# Editing an Antibody Against a Helical Site on a tRNA Methyltransferase

The target is a tRNA methyltransferase from Bacillales, and the sequence shown may be only one of its domains. The binder is an antibody Fv, a heavy-chain and a light-chain variable domain. Each chain is numbered sequentially from its first residue.

Target sequence: MKIFENIINHKVSTITTEELLKYAKQFQISINQTQAKQIANYLRGKQVNIFQDSERSKIIKEIAKIAGPDTAREVNKLFMQFTK

Starting design: VH: QVQLVQSGAEVKKPGASVKVSCKASGYTSTPQLYHWVRQAPGQGLEWMGYILYPIDYVEYNQKFKDRVTMTRDTSTSTVYMELSSLRSEDTAVYYCARLYVLRQDLLYWGQGTLVTVSS VL: DVVMTQSPLSLPVTLGQPASISCRSSQSLLDDDGDYSLHWFQQRPGQSPRRLIYKASNRDSGVPDRFSGSGSGTDFTLKISRVEAEDVGVYYCSQMSLKPTTFGGGTKVEIK

Here is the predicted structure of the unmutated complex.
């Protein structure tokens, strides 16, 4: 469903630190404010397509660098629920 | 099998608001479109909008844009539709219908909620 | 708004015989993906609507294969190859290609 993909990809590319913390709390993903800011800055302005496996994997690797492998696994689970 | 349970019938006066709930059985983080559709007595179906659960993205029918609000509560797997400034012509059965975005062949309807607006 | 016109408004049918319902839109329903977001719903007496067909020709899960959808552009058809007693109800077409989503006026299917 391309309209759904466009909504999600746009949300990811425009996500703010506040939104990221809100969704992390909602999905019970451990991210502090410093990590959320770093992740949001990494994502903002990129024309990412999380529905492409290689692009999604690059994002997950960067999240692992910023917030650790456990947090990255939780985010990957969420991304898989949205893409697969 | 999967059931959507809506809140019970309501009687409202003109100018009041109504908030109808739609609760899914079971927990999921898989994206779903919750459509709201109403049916006035003896009439056809009218689309009001949708919310993209579990996030807060909404699309409203412009006819209702100033009176309708759709929200979600992910802790209870529930979505809500609130219609304000009620008029007698808002008397209808209000349905929620859930579509799995990734499995477009799965669509479930709630049982409907009768809202009666009378003086 | 896109107007959806159904024909006929009332369709008395004989058990075991085929039935056909027409739906015409005031504008082409072809979307950017090359799909027609044209759907068919059944509403049995006293029940919630049930989607039968999505994207013009795809049957929903659990829908019997006696139901089929076809069409393109502005002209769409729902067919029931052999009508059964449980098929009594009102059938609606709907378009979701253009905002707002709109429904046809309905076709009442009844056994004669």
């Amino acid at each position: 469903m391309k309209i759904f993909e466009n909504i999600i990809n746009h949300k990811v590319s425009t996500i703010t630190t506040e939104e990221l913390l809100k969704y992390a709390k909602q999905f019970q993903i451990s991210i502090n404010q410093t990590q959320a800011k770093q992740i949001a800055n990494y994502l903002r302005g990129k024309q990412v397509n999380i529905f492409q496996d290689s692009e999604r994997s690059k994002i997950i690797k960067e999240i692992a660098k910023i917030a650790g492998p456990d947090t990255a696994r939780e985010v990957n689970k969420l991304f898989m629920q949205f893409t697969k | 099998q999967v059931q959507l349970v809506q809140s019970g019938a309501e009687v409202k006066k003109p100018g009041a608001s109504v908030k109808v709930s739609c609760k899914a059985s079971g927990y999921t983080s898989t994206p779903q479109l919750y459509h709201w559709v109403r049916q006035a007595p003896g009439q056809g179906l009218e689309w009001m909008g949708y919310i993209l659960y579990p996030i807060d993205y909404v699309e409203y029918n412009q006819k209702f844009k100033d009176r309708v609000t759709m929200t979600r509560d992910t802790s209870t797997s529930t979505v809500y539709m609130e219609l304000s400034s009620l008029r007698s012509e808002d008397t209808a059965v209000y349905y929620c219908a859930r579509l799995y975005v990734l499995r477009q062949d799965l669509l479930y309807w709630g049982q409907g909620t009768l809202v009666t607006v009378s003086s | 708004d896109v107007v959806m016109t159904q024909s006929p408004l009332s369709l008395p049918v004989t058990l075991g015989q085929p039935a056909s319902i027409s739906c015409r839109s005031s504008q082409s329903l072809l979307d950017d993906d090359g799909d027609y977001s044209l759907h068919w719903f059944q509403q049995r007496p006293g029940q919630s609507p049930r989607r039968l067909i999505y994207k013009a020709s795809n049957r929903d899960s659990g829908v019997p294969d006696r139901f089929s959808g076809s069409g393109s552009g502005t002209d769409f058809t729902l067919k029931i190859s052999r009508v059964e007693a449980e098929d009594v109800g009102v059938y609606y077409c709907s378009q979701m290609s253009l905002k707002p989503t709109t429904f046809g006026g309905g076709t009442k299917v009844e056994i004669k």

The site poses a mixed chemical problem. Its helices offer greasy side chains (Ile3, Phe4, Ile7, Ile8, Phe27, Phe82) set among lysines (Lys2, Lys11, Lys22), with Tyr23, Gln26 and Gln81 between them and Met1 and Lys84 in loops at the edge. A binder has to cover the greasy patches while answering the charges and polar groups.

In the starting design, heavy-chain Pro31, Leu52, Pro54, Ile55, Val101 and Leu102 supply most of the apolar cover. Heavy-chain Asp56 forms a salt bridge with target Lys22, and light-chain Asp33 rests on target Lys2. The structures and the rankings below are all computed, and no binding has been measured. Each variant is compared with the reference, the best design so far.

Variant 1. The edits are heavy-chain Val101Pro and Asp105Glu with light-chain Lys99Gly. Val101 lies against target Met1 and Phe4; the other two residues have no lasting contact with the target. The variant comes out ahead in the prediction and becomes the reference. Pro101 keeps Phe4 but loses Met1, and Glu105 and Gly99 still touch nothing. These contacts don't explain the gain, and the three edits can't be separated.

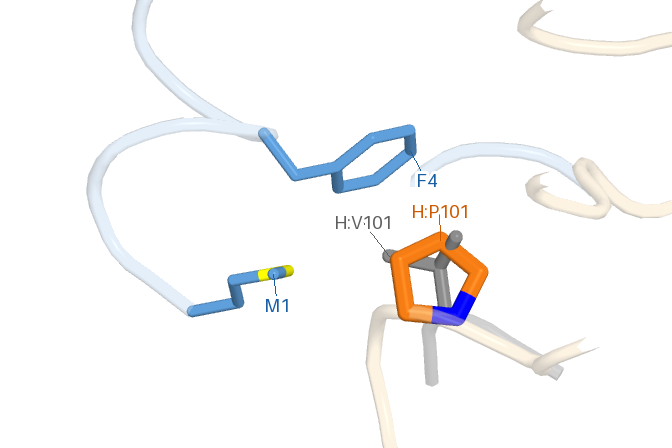
Close-up of heavy-chain Val101Pro, with the old side chain in gray, the new one in orange and target Met1 and Phe4 in blue. These views use one predicted model apiece and draw its polar contacts as dashes; the text follows the consensus of the predictions, so the two can differ.

Variant 2. Three heavy-chain edits come together: Pro54Arg, Tyr57Phe and Pro101Gly. Pro54 sits against target Phe27 and Phe82, and its backbone hydrogen-bonds to Gln26. Tyr57 covers Ile7, and Pro101 covers Phe4. The variant falls far behind, and the reference stays. The binder is no longer placed with confidence, so no new contacts can be read. Putting a charged Arg54 where a small apolar residue met two phenylalanines probably hurts, though the blame is shared.

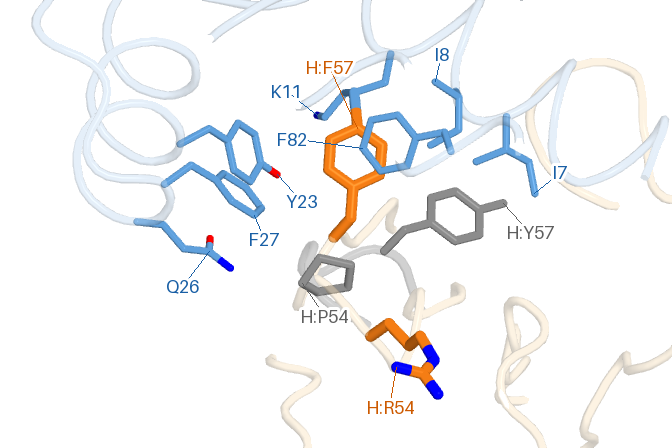
Close-up of heavy-chain Pro54Arg and Tyr57Phe, with target Ile7, Ile8, Lys11, Tyr23, Gln26, Phe27 and Phe82.

Variant 3. The heavy-chain edits are Ser29Tyr, Leu52Val and Tyr100Phe. In the reference, Ser29 hydrogen-bonds to target Gln81, Leu52 covers Phe4, and Tyr100 only grazes Gln81 and Lys84. This one comes out behind, plainly but not drastically, and the reference stays. Tyr29 now lies on Phe27, Val52 merely brushes Phe4, and Phe100 touches nothing lasting. Elsewhere, the backbone of Asp56 gains a hydrogen bond to Tyr23, and Pro101 reaches Met1. A likely cost is the shorter Val52, which covers less of Phe4.

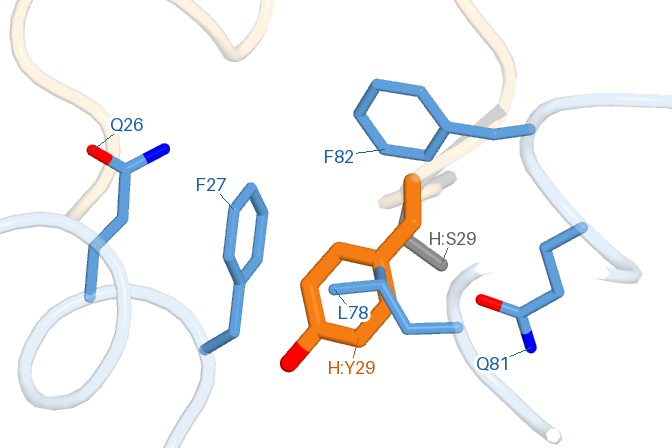
Close-up of heavy-chain Ser29Tyr, with target Gln26, Phe27, Leu78, Gln81 and Phe82.

Variant 4. Now the heavy chain takes Pro31Thr, Asp56Gln and Tyr57His. Pro31 nestles against target Phe4 and Phe82, Asp56 pairs with Lys22 and hydrogen-bonds to Tyr23, and Tyr57 covers Ile7. The prediction puts the variant far behind, so the reference is kept. Its pose is too uncertain to yield contacts. Neutral Gln56 cannot form a salt bridge with Lys22, which may be part of the loss.

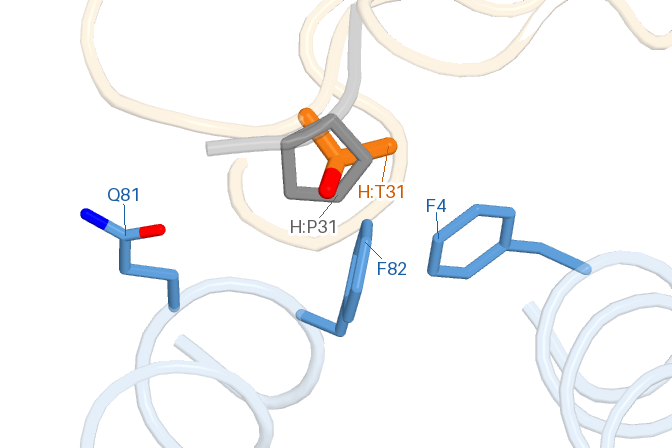
Close-up of heavy-chain Pro31Thr, with target Phe4, Gln81 and Phe82.

Variant 5. Heavy-chain Asp56Asn, Tyr57Ser and Leu102Phe are tried on the reference. Asp56 and Tyr57 have the roles just described, and Leu102 lies across target Phe4, Thr83 and Lys84. Again the result is far behind, with no change of reference and no trustworthy placement. Asn56 is close to Asp in size but carries no charge, so the lost attraction to Lys22 is a reasonable suspect. The other two edits could matter as much.

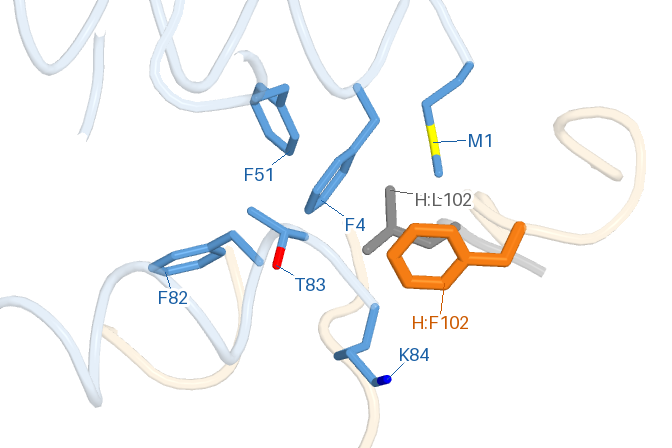
Close-up of heavy-chain Leu102Phe, with target Met1, Phe4, Phe51, Phe82, Thr83 and Lys84.

Variant 6. The heavy-chain edits are Thr30Glu, Asp56Leu and Tyr100Thr. Thr30 just grazes target Gln81, Tyr100 grazes Gln81 and Lys84, and Asp56 holds Lys22 and Tyr23. The variant ranks far below the reference, which remains in place. No contacts can be read from the uncertain model. Of the three old residues, Asp56 has the most to lose: Leu56 can offer neither the salt bridge nor a side-chain hydrogen bond.

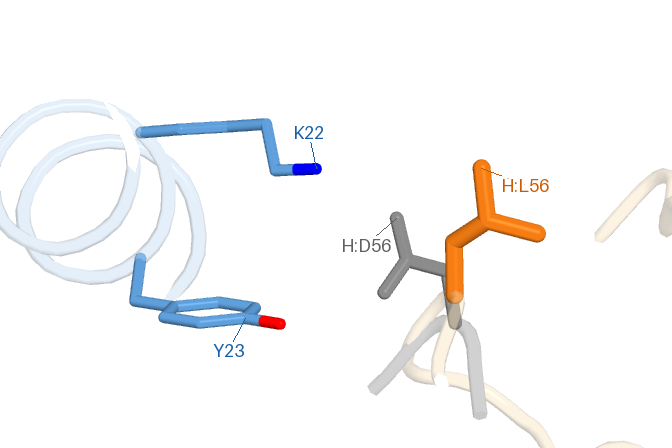
Close-up of heavy-chain Asp56Leu, with target Lys22 and Tyr23.

Variant 7. Here heavy-chain Ser29Tyr returns, joined by Leu52Gln and Pro101Met. Ser29 hydrogen-bonds to target Gln81, while Leu52 and Pro101 both lie against Phe4. The variant comes out far behind in the prediction, and the reference holds. Its placement is not reliable enough to describe. One plausible cost is polar Gln52, a poorer match than Leu for the aromatic face of Phe4.

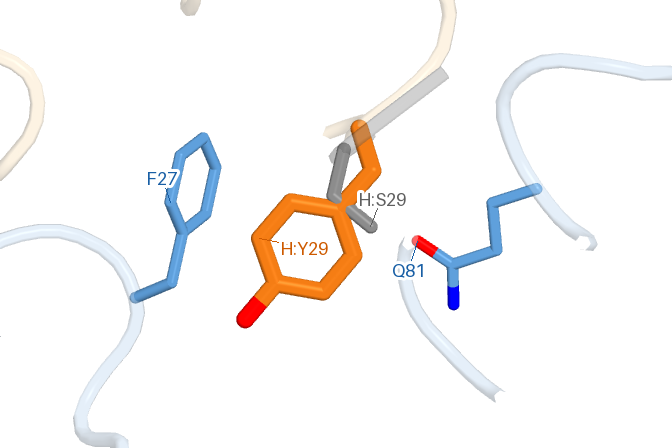
Close-up of heavy-chain Ser29Tyr, with target Phe27 and Gln81.

Variant 8. The edits are heavy-chain Ile55Asp and Leu102Trp with light-chain Ser97Phe. Ile55 rests on target Tyr23 and Phe82, Leu102 on Phe4, Thr83 and Lys84, and Ser97 makes only slight contact with Ile3. The outcome is a large drop, and the reference is unchanged. The model gives no dependable new contacts. Asp55 would put a charge where an apolar side chain met two aromatic rings, which probably contributes.

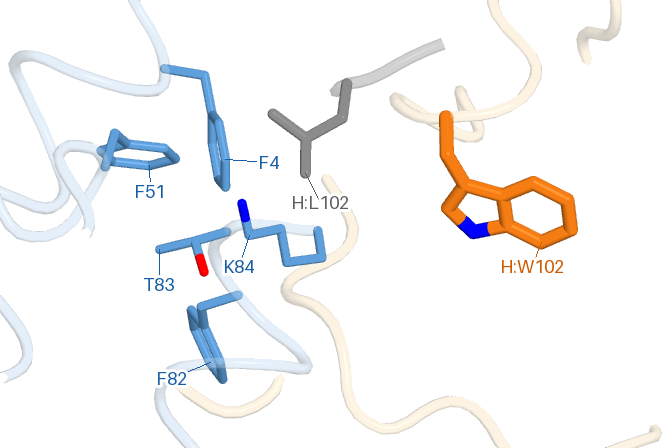
Close-up of heavy-chain Leu102Trp, with the variant laid onto the earlier design's pose and target Phe4, Phe51, Phe82, Thr83 and Lys84 drawn.

Variant 9. Two edits this time: heavy-chain Ile55Glu and light-chain Asp33Glu. Ile55 covers target Tyr23 and Phe82, and Asp33 lies against Lys2 and hydrogen-bonds to its backbone. Measured against the reference, the variant is far behind, and it is not adopted. No confident placement emerges. Asp33Glu keeps its charge, whereas Ile55Glu brings a charge into an apolar contact, so the heavy-chain edit is the likelier problem. The pair does not prove it.

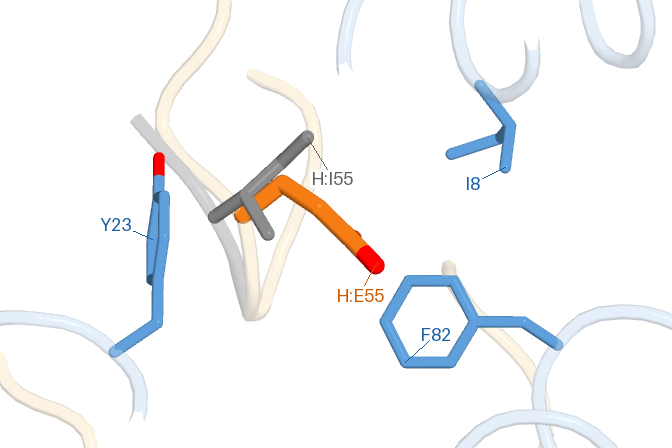
Close-up of heavy-chain Ile55Glu, with the variant laid onto the earlier design's pose and target Ile8, Tyr23 and Phe82 drawn.

Variant 10. The heavy chain carries Ser29Tyr, Pro101Arg and Leu102Pro. The old residues are the Ser29 that hydrogen-bonds to target Gln81, the Pro101 that covers Phe4, and the Leu102 that spans Phe4, Thr83 and Lys84. The variant lands far behind, leaving the reference as it was. The binder shifts on the target. Tyr29 gains Phe27, Leu78 and Gln81, and Leu52 gains Ile7, but Arg101 only skims Lys84 and Pro102 only skims Phe4. The weakened apolar cover of Phe4 is the likely cost.

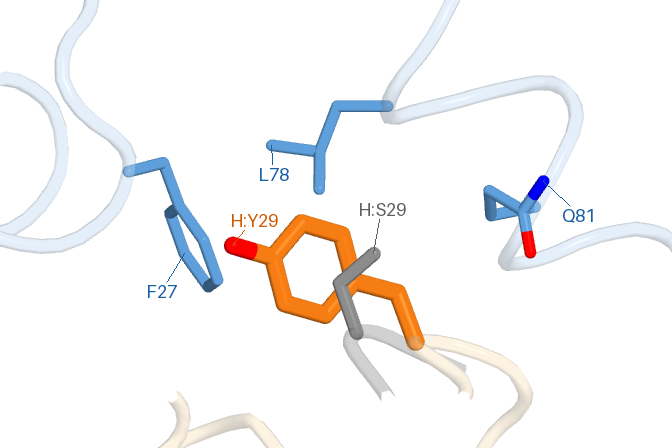
Close-up of heavy-chain Ser29Tyr, with target Phe27, Leu78 and Gln81.

Variant 11. The edits are heavy-chain Gln32Ser and Pro101Val with light-chain Ser37Ala. Pro101 covers target Phe4; Gln32 and Ser37 have no lasting contact. The prediction shows no real change, and the reference stays. Val101 touches both Met1 and Phe4, and Leu52 gains Ile7, while Ser29 loses its hydrogen bond to Gln81 and Leu102 loses Thr83. The gains and losses may simply offset each other.

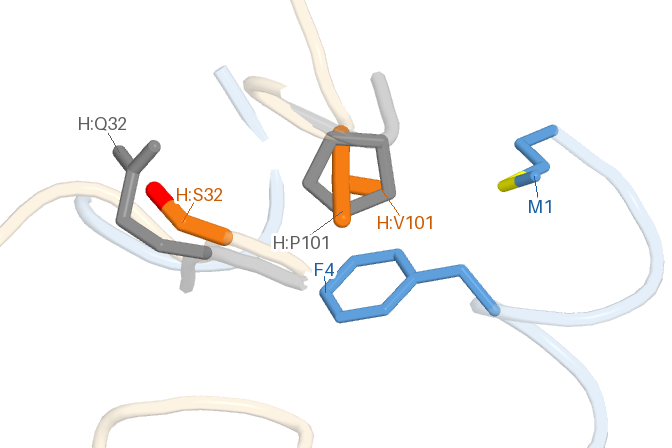
Close-up of heavy-chain Pro101Val and Gln32Ser, with target Met1 and Phe4.

Variant 12. Three heavy-chain edits are combined: Pro54Ile, Asp56Tyr and Pro101Leu. Pro54 contacts target Phe27 and Phe82 and hydrogen-bonds to Gln26 through its backbone, Asp56 holds Lys22 and Tyr23, and Pro101 covers Phe4. The variant trails by a wide margin, and the reference is retained. Its pose can't be trusted for contacts. Tyr56 lacks the negative charge that answers Lys22, a probable but not isolated cause.

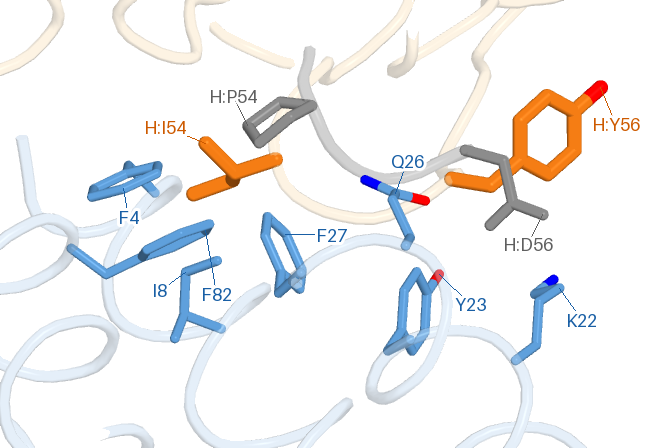
Close-up of heavy-chain Pro54Ile and Asp56Tyr, with the variant laid onto the earlier design's pose and target Phe4, Ile8, Lys22, Tyr23, Gln26, Phe27 and Phe82 drawn.

Variant 13. The edits are heavy-chain Leu52Ile and Gln104Tyr with light-chain Ser97His. Leu52 covers target Phe4, Gln104 grazes Met1, and Ser97 grazes Ile3. The variant is level with the reference, which is kept. Ile52 reaches Phe4 and Ile7, Tyr104 lies more firmly on Met1, and His97 still only grazes Ile3. Ile52 is as apolar as Leu, which fits the unchanged ranking.

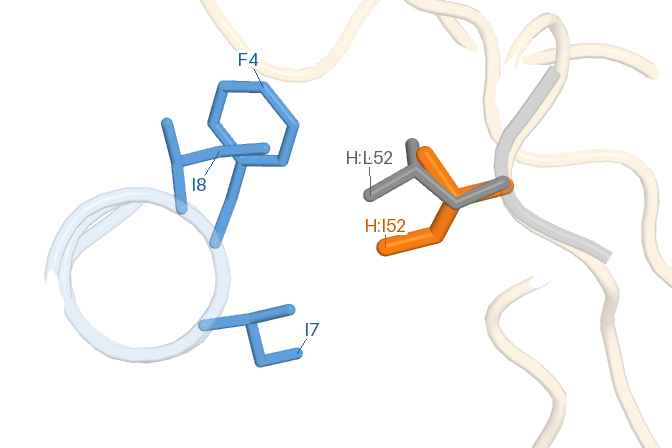
Close-up of heavy-chain Leu52Ile, with target Phe4, Ile7 and Ile8.

Variant 14. Two heavy-chain edits are made, Gln32Ser and Leu106Lys, at positions with no lasting target contact. The variant comes out ahead and becomes the new reference. Ser32 and Lys106 still touch nothing, but Pro31 gains target Gln81, Leu52 gains Ile7, and Leu99 gains Met1. Any benefit therefore seems indirect, and the contacts don't show how either edit produces it.

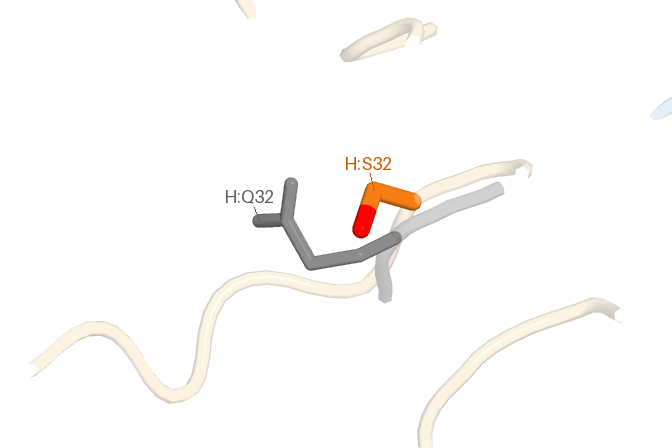
Close-up of heavy-chain Gln32Ser, with no target residue close enough to be drawn.

Variant 15. The edits are heavy-chain Tyr57Glu and Tyr100Phe with light-chain Asp32Glu. Tyr57 covers target Ile7, Tyr100 now has no lasting contact, and Asp32 grazes Lys2. This variant also comes out ahead and replaces the reference. Glu57 lies along Lys11 and forms a salt bridge with it, despite the like charge of nearby Glu19. Phe100 touches nothing, Glu32 still grazes Lys2, and Leu52 loses Ile7. The attraction between Glu57 and Lys11 is the likeliest source of the gain.

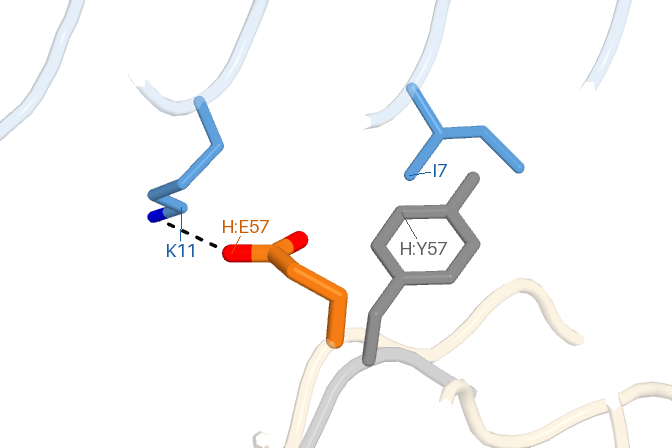
Close-up of heavy-chain Tyr57Glu, with target Ile7 and Lys11.

Variant 16. The heavy chain takes Leu99Tyr and Pro101Trp. Leu99 rests on target Met1, and Pro101 on Met1 and Phe4. The variant drops far behind, and the reference stands. Tyr99 moves onto Phe4, while Trp101 contacts Phe4, Ile8 and Phe82 and hydrogen-bonds to the backbone of Phe82. Yet Pro31, Leu52 and Leu102 all lose Phe4. The two large aromatic side chains probably crowd out the smaller residues that shared that ring.

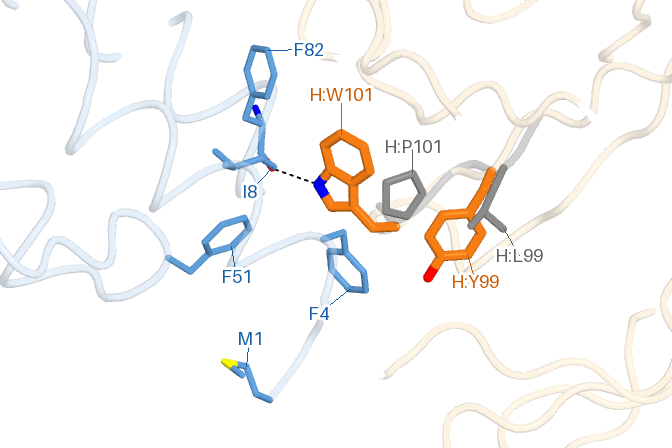
Close-up of heavy-chain Pro101Trp and Leu99Tyr, with target Met1, Phe4, Ile8, Phe51 and Phe82.

Variant 17. The heavy-chain edits are Leu33Phe, Glu57Phe and Pro101Tyr. Leu33 covers target Met1, Glu57 pairs with Lys11, and Pro101 touches Met1 and Phe4. The result is far behind the reference. Phe33 reaches Phe4 and Ile7, Phe57 covers Ile7, and Tyr101 meets Phe4 and hydrogen-bonds to the backbone of Phe82. Leu52 gains Ile7, but Ile55 loses Phe27 and Leu99 loses Met1. Uncharged Phe57 also gives up the salt bridge to Lys11, a likely part of the cost.

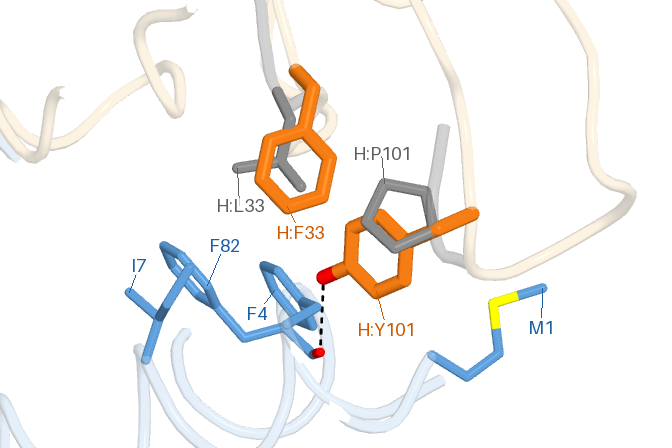
Close-up of heavy-chain Pro101Tyr and Leu33Phe, with target Met1, Phe4, Ile7 and Phe82.

The best design overall is therefore variant 15, predicted to be far better than the starting design.

Final design: VH: QVQLVQSGAEVKKPGASVKVSCKASGYTSTPSLYHWVRQAPGQGLEWMGYILYPIDEVEYNQKFKDRVTMTRDTSTSTVYMELSSLRSEDTAVYYCARLFPLRQEKLYWGQGTLVTVSS VL: DVVMTQSPLSLPVTLGQPASISCRSSQSLLDEDGDYSLHWFQQRPGQSPRRLIYKASNRDSGVPDRFSGSGSGTDFTLKISRVEAEDVGVYYCSQMSLGPTTFGGGTKVEIK

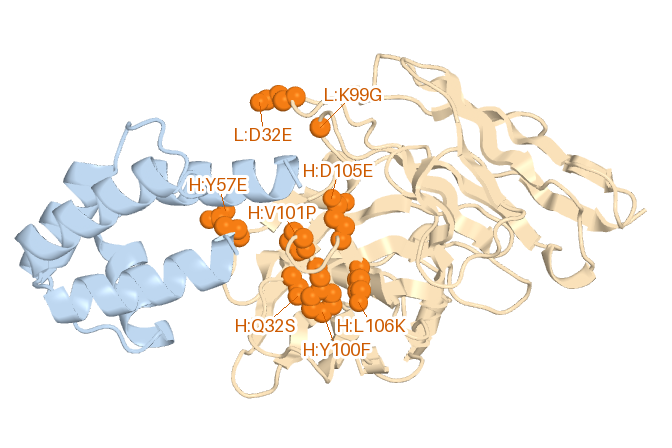
The whole final complex, with the target in pale blue, the binder in pale orange and the side chains that differ from the start as orange spheres.

What this target wants from a binder, as far as the predictions favor anything, is compact apolar cover framed by negative charge. On the heavy chain, Pro31, Leu52, Pro54, Ile55, Pro101 and Leu102 carry the greasy contacts around target Phe4, Phe27 and Phe82. Position 52 accepts Ile as well as Leu, while Val and Gln appear only in variants that lose. Position 101 accepts Val or Pro; Gly, Met, Leu, Arg, Trp and Tyr all appear in losing combinations. At 102, so do Phe, Trp and Pro.

The charged positions are heavy-chain 56 and 57 and light-chain 33. Asp56 answers target Lys22, and every replacement tried (Gln, Asn, Leu, Tyr) sits in a variant that falls far behind. Glu57 answers Lys11 in the best design, whereas Phe, His and Ser at 57 accompany large losses. Light-chain Asp33 forms a salt bridge with Lys2 in the final model, and its one replacement, Glu, was tried only beside Ile55Glu.

The predictions advise against charge at heavy-chain 55, neutral residues at 56, and large aromatics at 101 and 102. Most of these edits came in groups, so each lesson is a lead to test alone. The gains that came with edits away from the target, such as heavy-chain Leu106Lys, remain unexplained.